# A minibinder against a Thiothrix universal stress protein

The binder covers a broad surface of a universal stress protein from Thiothrix: a strand near the C-terminus, the neighbouring helices and a long N-terminal loop. All structures are computed, and every verdict on binding is a prediction from the modelled interface, not a measurement.

Target: MTNNYDYGRPENWDDPLVMPEIPDTLERILVAVDGSYQSERAIAQAAFLAQFTQAEVIVVVAYNPITKLRRRGLLPNEEIVEAMRLDAHELASEATALLAAKKVNVRAIAARGDPAEAIVTLAEDEKVSLIIMGHRGLGNMKRFLLGSVTERVLQTSSIPVLIQP

Starting binder: MSLLLPAARDPKTGRLVLAGPIPLAKITDPEEIRREMEQAGSSSRAIRNFSPEERKKLYLPLVIEPSGKVTRIVDPESELPEFLR

Each step modifies the parent sequence, the best design so far. Substitutions carry forward only where stated.

## The central strand and the N-terminal loop

Step 1 makes A19I, and the modelled interaction gets much weaker. Binder Ala19, in a loop just after the central strand, only grazes target Leu162 and Ile163. With isoleucine, the binder cannot be placed reliably, perhaps because a branched side chain crowds the paired strands.

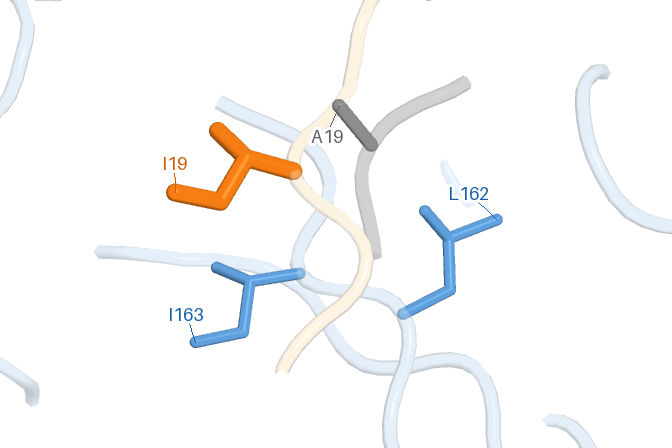
A19I beside target Leu162 and Ile163, with the old side chain gray, the new one orange and target residues blue. Only one of the repeated predictions is pictured each time, with dashes for its possible hydrogen bonds; the discussion ignores those that don't recur across predictions.

Step 2, R9E, is expected to give a weaker binder. From the second strand, binder Arg9 donates hydrogen bonds to the backbone of target Trp13 and Val18, which glutamate cannot do. Contact with target Pro20 survives, but the binder shifts and its Phe50 and Glu54 lose contacts with the same loop.

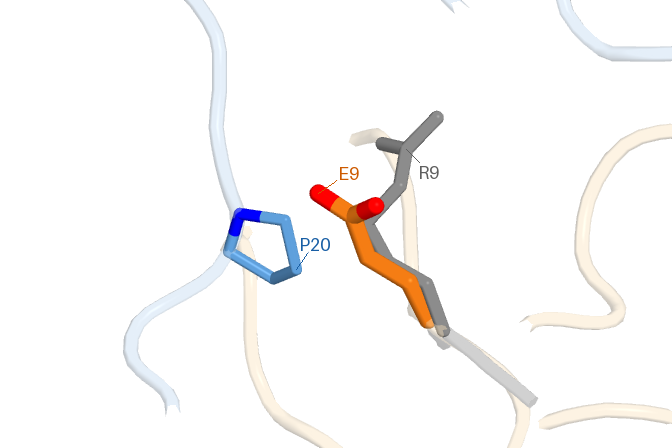
R9E near target Pro20, with the old binder laid onto the new pose.

Step 3 pairs L16I with E65K, and the modelled interaction weakens sharply. Binder Leu16, on the central strand, lies against target Pro20, Ile22 and Pro160, while Glu65 on the binder's fourth strand hardly reaches the target. No dependable complex emerges, so the two effects cannot be separated.

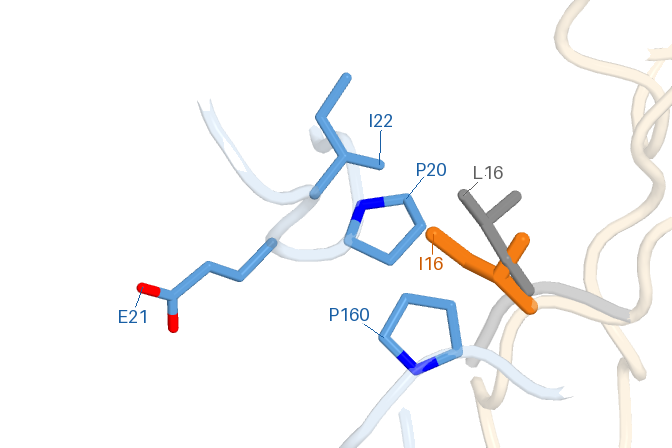
L16I among target Pro20, Ile22 and Pro160.

Step 4 combines R15H and V70I, and the modelled interaction gets stronger. On the central strand, binder His15 keeps arginine's hydrogen bond to the backbone of target Ser157. On the fifth strand, binder Ile70 stays paired with target Asp24 and now reaches Pro23. Its extra carbon may improve packing, though either substitution could be responsible. Both enter the parent sequence.

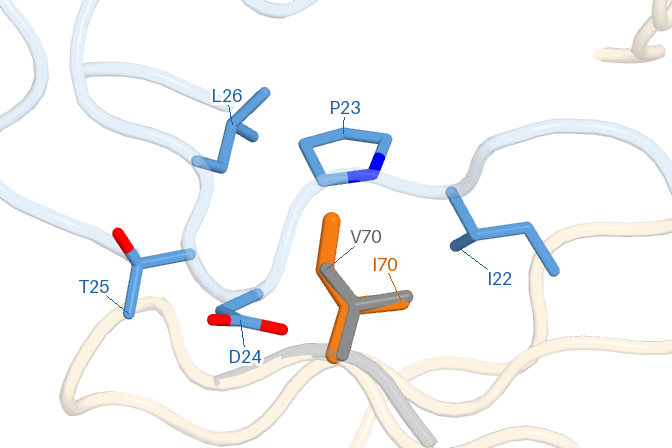
V70I along target residues Ile22 to Leu26.

With L58Q and R72I, step 5 is expected to yield a much weaker binder. In the parent, Leu58 on the third helix touches target Trp13, and Arg72 on the fifth strand lies along the same target loop. The variant has no reliable placement; disturbing two holds on one loop may be why.

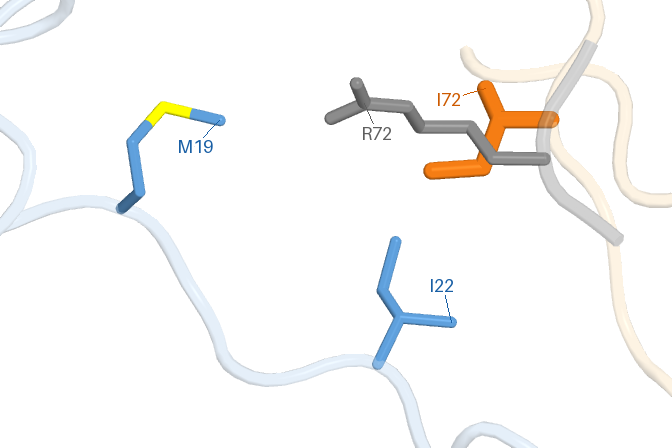
R72I beside target Met19 and Ile22.

Step 6 introduces L5V and R72L, and the modelled interaction becomes far weaker. Binder position 5, on the first strand, loses its faint touch on target Leu162. Binder Leu72 keeps target Ile22 but not Met19, and packing around target Trp13 thins. Shorter side chains may support these contacts less well.

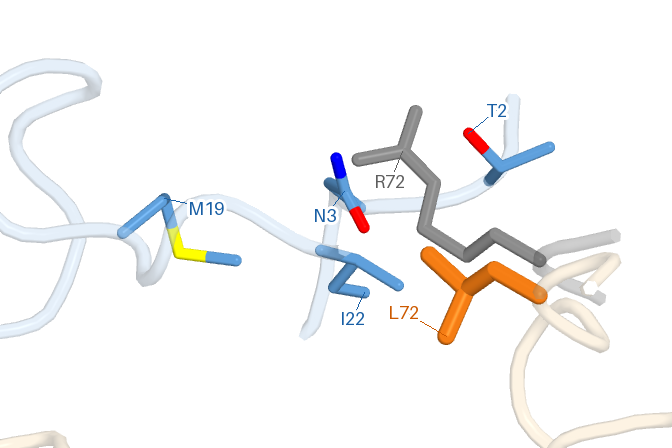
R72L with target Thr2, Asn3, Met19 and Ile22.

## Where the central strand meets a target helix

In step 7, H15E weakens the modelled interaction. Binder Glu15 still touches target Ser158 but loses the hydrogen bond to the Ser157 backbone. Arginine and histidine can both donate to a carbonyl, so this site appears to favor a donor.

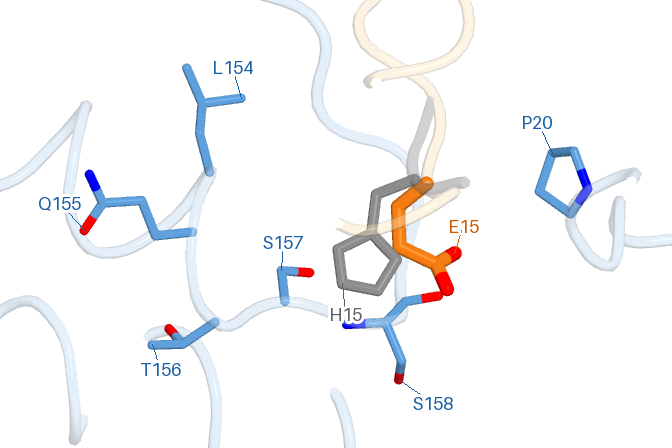
H15E near target residues Leu154 to Ser158.

Step 8 makes V17Y and P66R, leaving the modelled interaction about the same. Binder Tyr17 rests on target Leu154 as valine does, and binder Arg66, in a loop, takes over proline's contact with target Phe52. Elsewhere, binder Ile64 regains target Leu26 while binder Arg45 loses its salt bridge, changes that may offset each other.

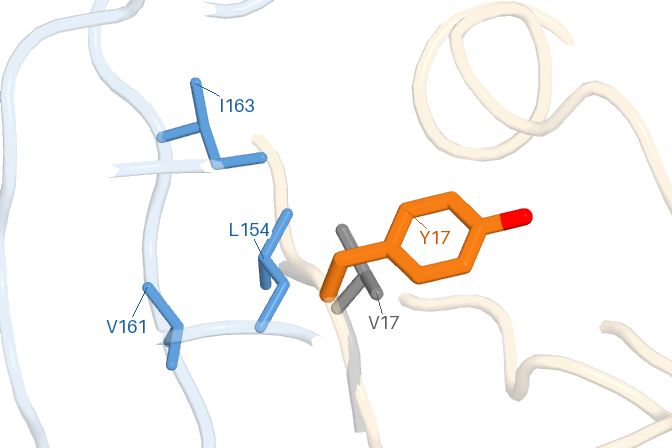
V17Y facing target Leu154, Val161 and Ile163.

The step 9 variant, with V17A and P66R, is expected to be a stronger binder. Binder Ala17 only skims target Leu154, yet binder His15 gains hydrogen bonds to the backbone of target Leu154 and Gln155. Binder Met1 also joins Arg66 on target Phe52. Only position 17 differs from step 8, so alanine outperforms tyrosine here, possibly by letting the strand settle closer. Both substitutions carry forward.

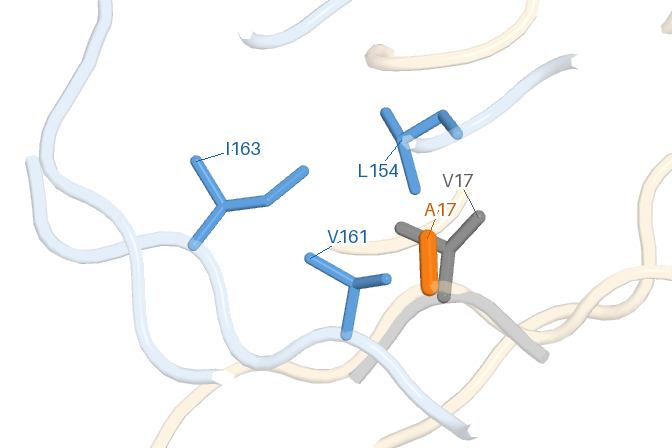
V17A facing target Leu154, Val161 and Ile163.

Step 10 brings L16W and E54L, and the modelled interaction gets much weaker. Binder Trp16 lies against target Met19 and Pro20, giving up Ile22, Pro160 and the backbone bond to Val161, which suggests it is too bulky. On the third helix, binder Leu54 loses glutamate's salt bridge to target Arg9 and its contact with Trp13.

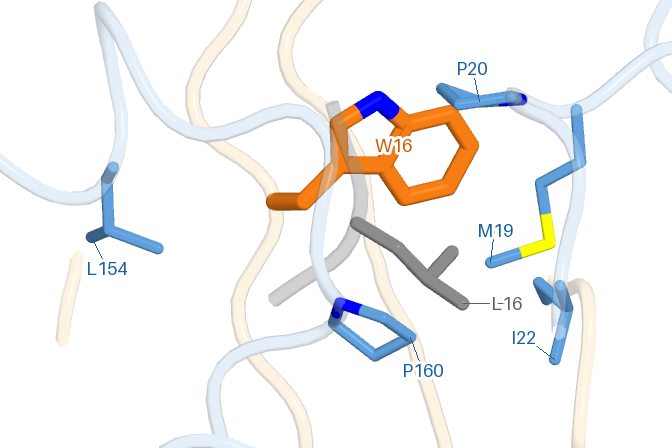
L16W among target Met19, Pro20, Ile22 and Pro160.

Step 11, L16A with I70V, is expected to produce a far weaker binder. Binder Val70 keeps isoleucine's contacts, whereas Ala16 loses both its packing and its backbone bond to target Val161, and the binder shifts. An underfilled site at position 16 is the likelier cause, though it is not tested alone.

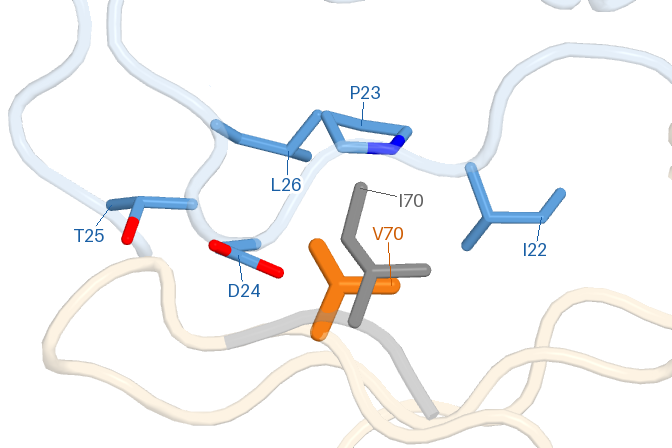
I70V along target residues Ile22 to Leu26.

## The binder's helices and the surrounding loops

Step 12 makes S43Y, and the modelled interaction strengthens. Ser43, on the binder's first helix, scarcely reaches the target, whereas tyrosine lies against target His135, Leu146 and Ile163. The ring probably covers a largely hydrophobic patch that serine leaves open. Tyr43 joins the parent sequence.

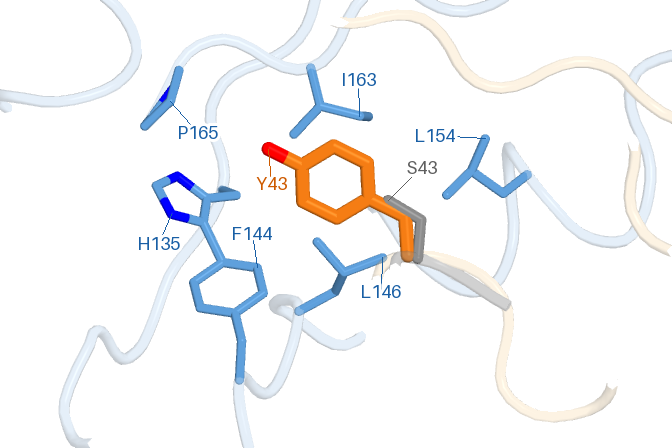
S43Y beside target His135, Leu146 and Ile163.

After F50H and K69P in step 13, the modelled interaction is much weaker. Binder Phe50, in a loop, rests on target Arg9 and Trp13; the more polar histidine holds neither. The binder shifts, and salt bridges to target Arg9 and Asp14 disappear. Binder position 69 makes little contact, but proline could distort the fifth strand.

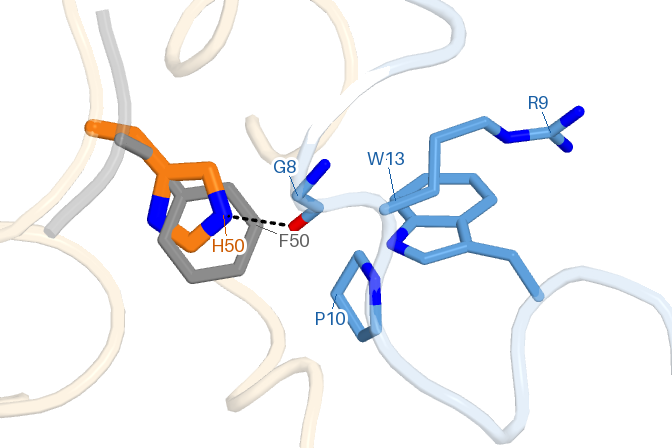
F50H near target Arg9, Pro10 and Trp13.

A weaker binder is expected from H15Q and R72Y in step 14. Binder Gln15 keeps the hydrogen bond to target Ser157 but not those to Leu154 and Gln155, and binder Tyr72 only brushes target Ile22. Either loss could account for the result.

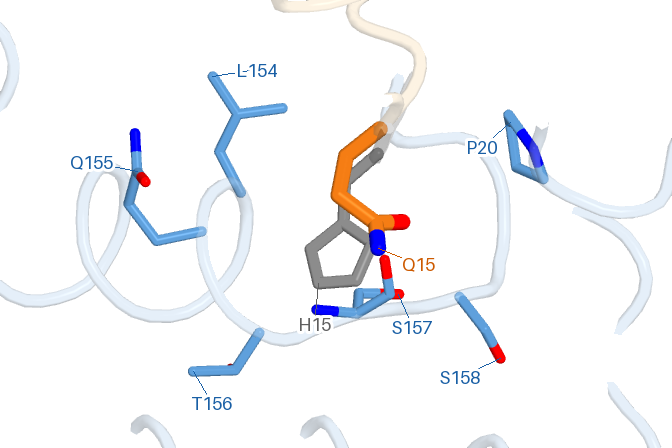
H15Q near target Leu154, Gln155 and Ser157.

Step 15 joins G14S with R45S, and the modelled interaction weakens greatly. In the parent, Gly14 on the central strand sits near target Pro20, and Arg45 on the second helix forms a salt bridge with target Glu151. The variant has no trustworthy placement. Step 8 loses that bridge at no net cost, so glycine's small size or flexibility may also matter.

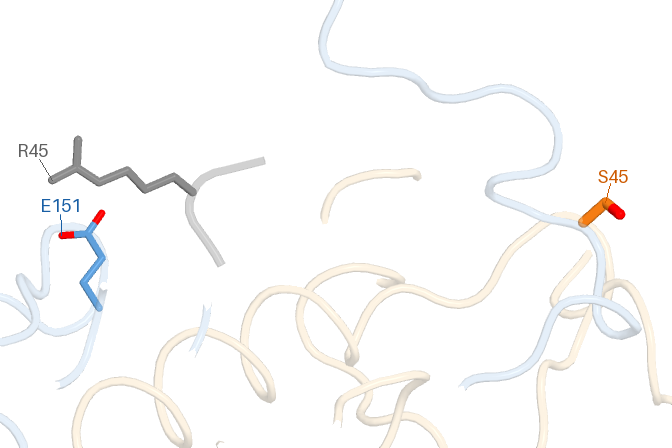
R45S near target Glu151, with the variant laid onto the earlier design's pose.

Step 16, Y43L plus K57E, is expected to give a much weaker binder. Binder Leu43 reaches target Ile163 but not His135 or Leu146. On the third helix, binder Glu57 loses lysine's contact with target Trp13 and its salt bridge to Asp14, which the new charge probably repels.

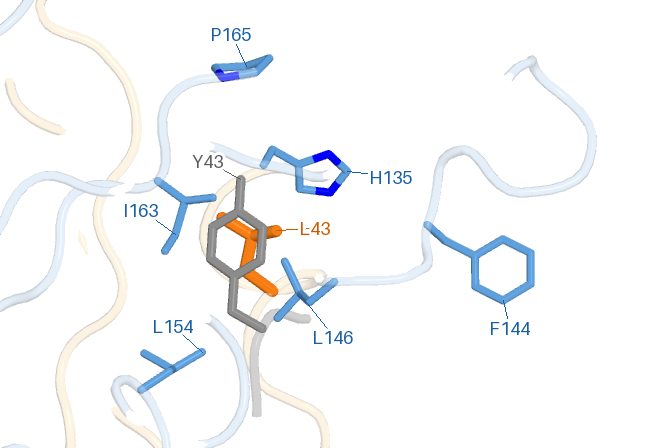
Y43L beside target His135, Leu146 and Ile163.

Step 17 makes P11N and S67Q, and the modelled interaction gets far weaker. Both are binder loop positions with only glancing contacts, the first at target Pro10 and Trp13, the second at target Thr25. The variant cannot be placed with confidence, and these contacts do not explain why.

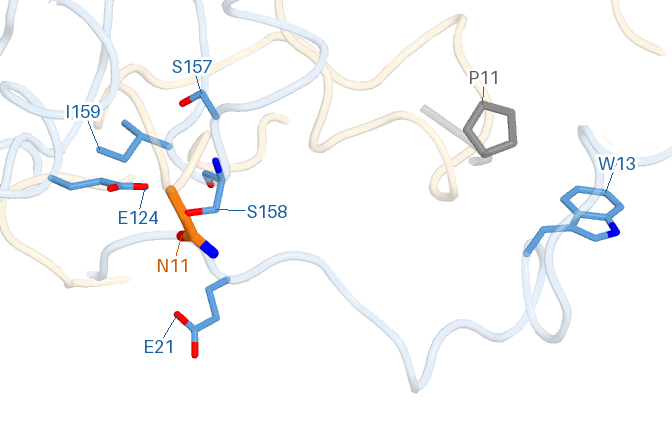
P11N with target Trp13, Glu21 and Ser158, the variant laid onto the earlier design's pose.

In step 18, L16I and Y43A make the modelled interaction much weaker. Binder Ile16 retains leucine's contacts and adds target Pro20, while binder Ala43 loses the packing on target His135, Leu146 and Ile163. The missing ring is the visible loss, but L16I also appears in step 3 and may contribute.

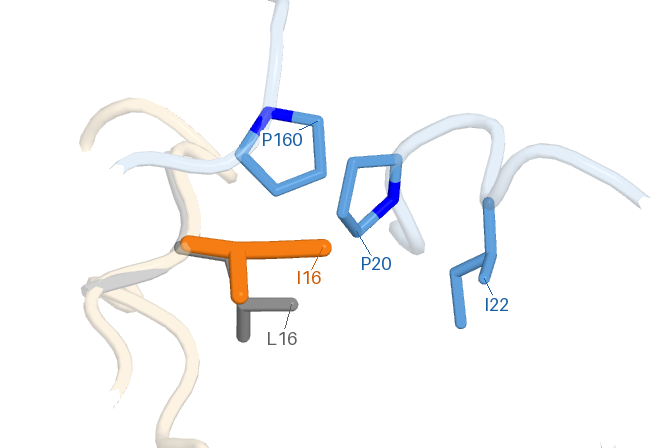
L16I among target Pro20, Ile22 and Pro160.

## The whole interface

The best design comes from step 12 and carries R15H, V17A, S43Y, P66R and V70I. Its interface is modelled with confidence, and it is expected to be a much stronger binder than the starting design.

Final binder: MSLLLPAARDPKTGHLALAGPIPLAKITDPEEIRREMEQAGSYSRAIRNFSPEERKKLYLPLVIERSGKITRIVDPESELPEFLR

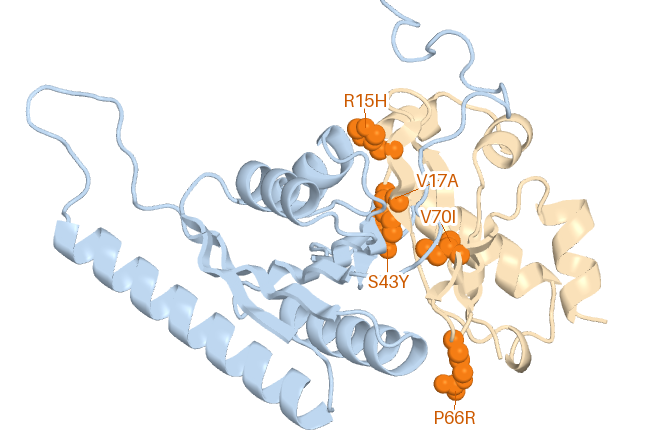
The final complex, with the target pale blue, the binder pale orange and side chains that differ from the start as orange spheres.

The predictions favor a binder that pairs backbones with the target in two places: positions 16 and 18 with target Val161 and Ile163, and positions 68 and 70 with target Leu26 and Asp24. On that frame they favor a hydrogen-bond donor such as histidine at 15, leucine at 16 and tyrosine at 43. Alanine at 17, arginine at 66 and isoleucine at 70 also fit, though each arrives in a paired substitution.

The target's N-terminal loop appears best held by binder Arg9 bonding to its backbone, binder Phe50 and Leu58 against target Trp13, and binder Glu54 and Lys57 opposite target Arg9 and Asp14. The predictions disfavor glutamate at binder positions 9 and 15 and isoleucine at 19. On evidence from paired substitutions only, they also disfavor resizing Leu16, replacing Arg72 or removing the side chains that surround target Trp13.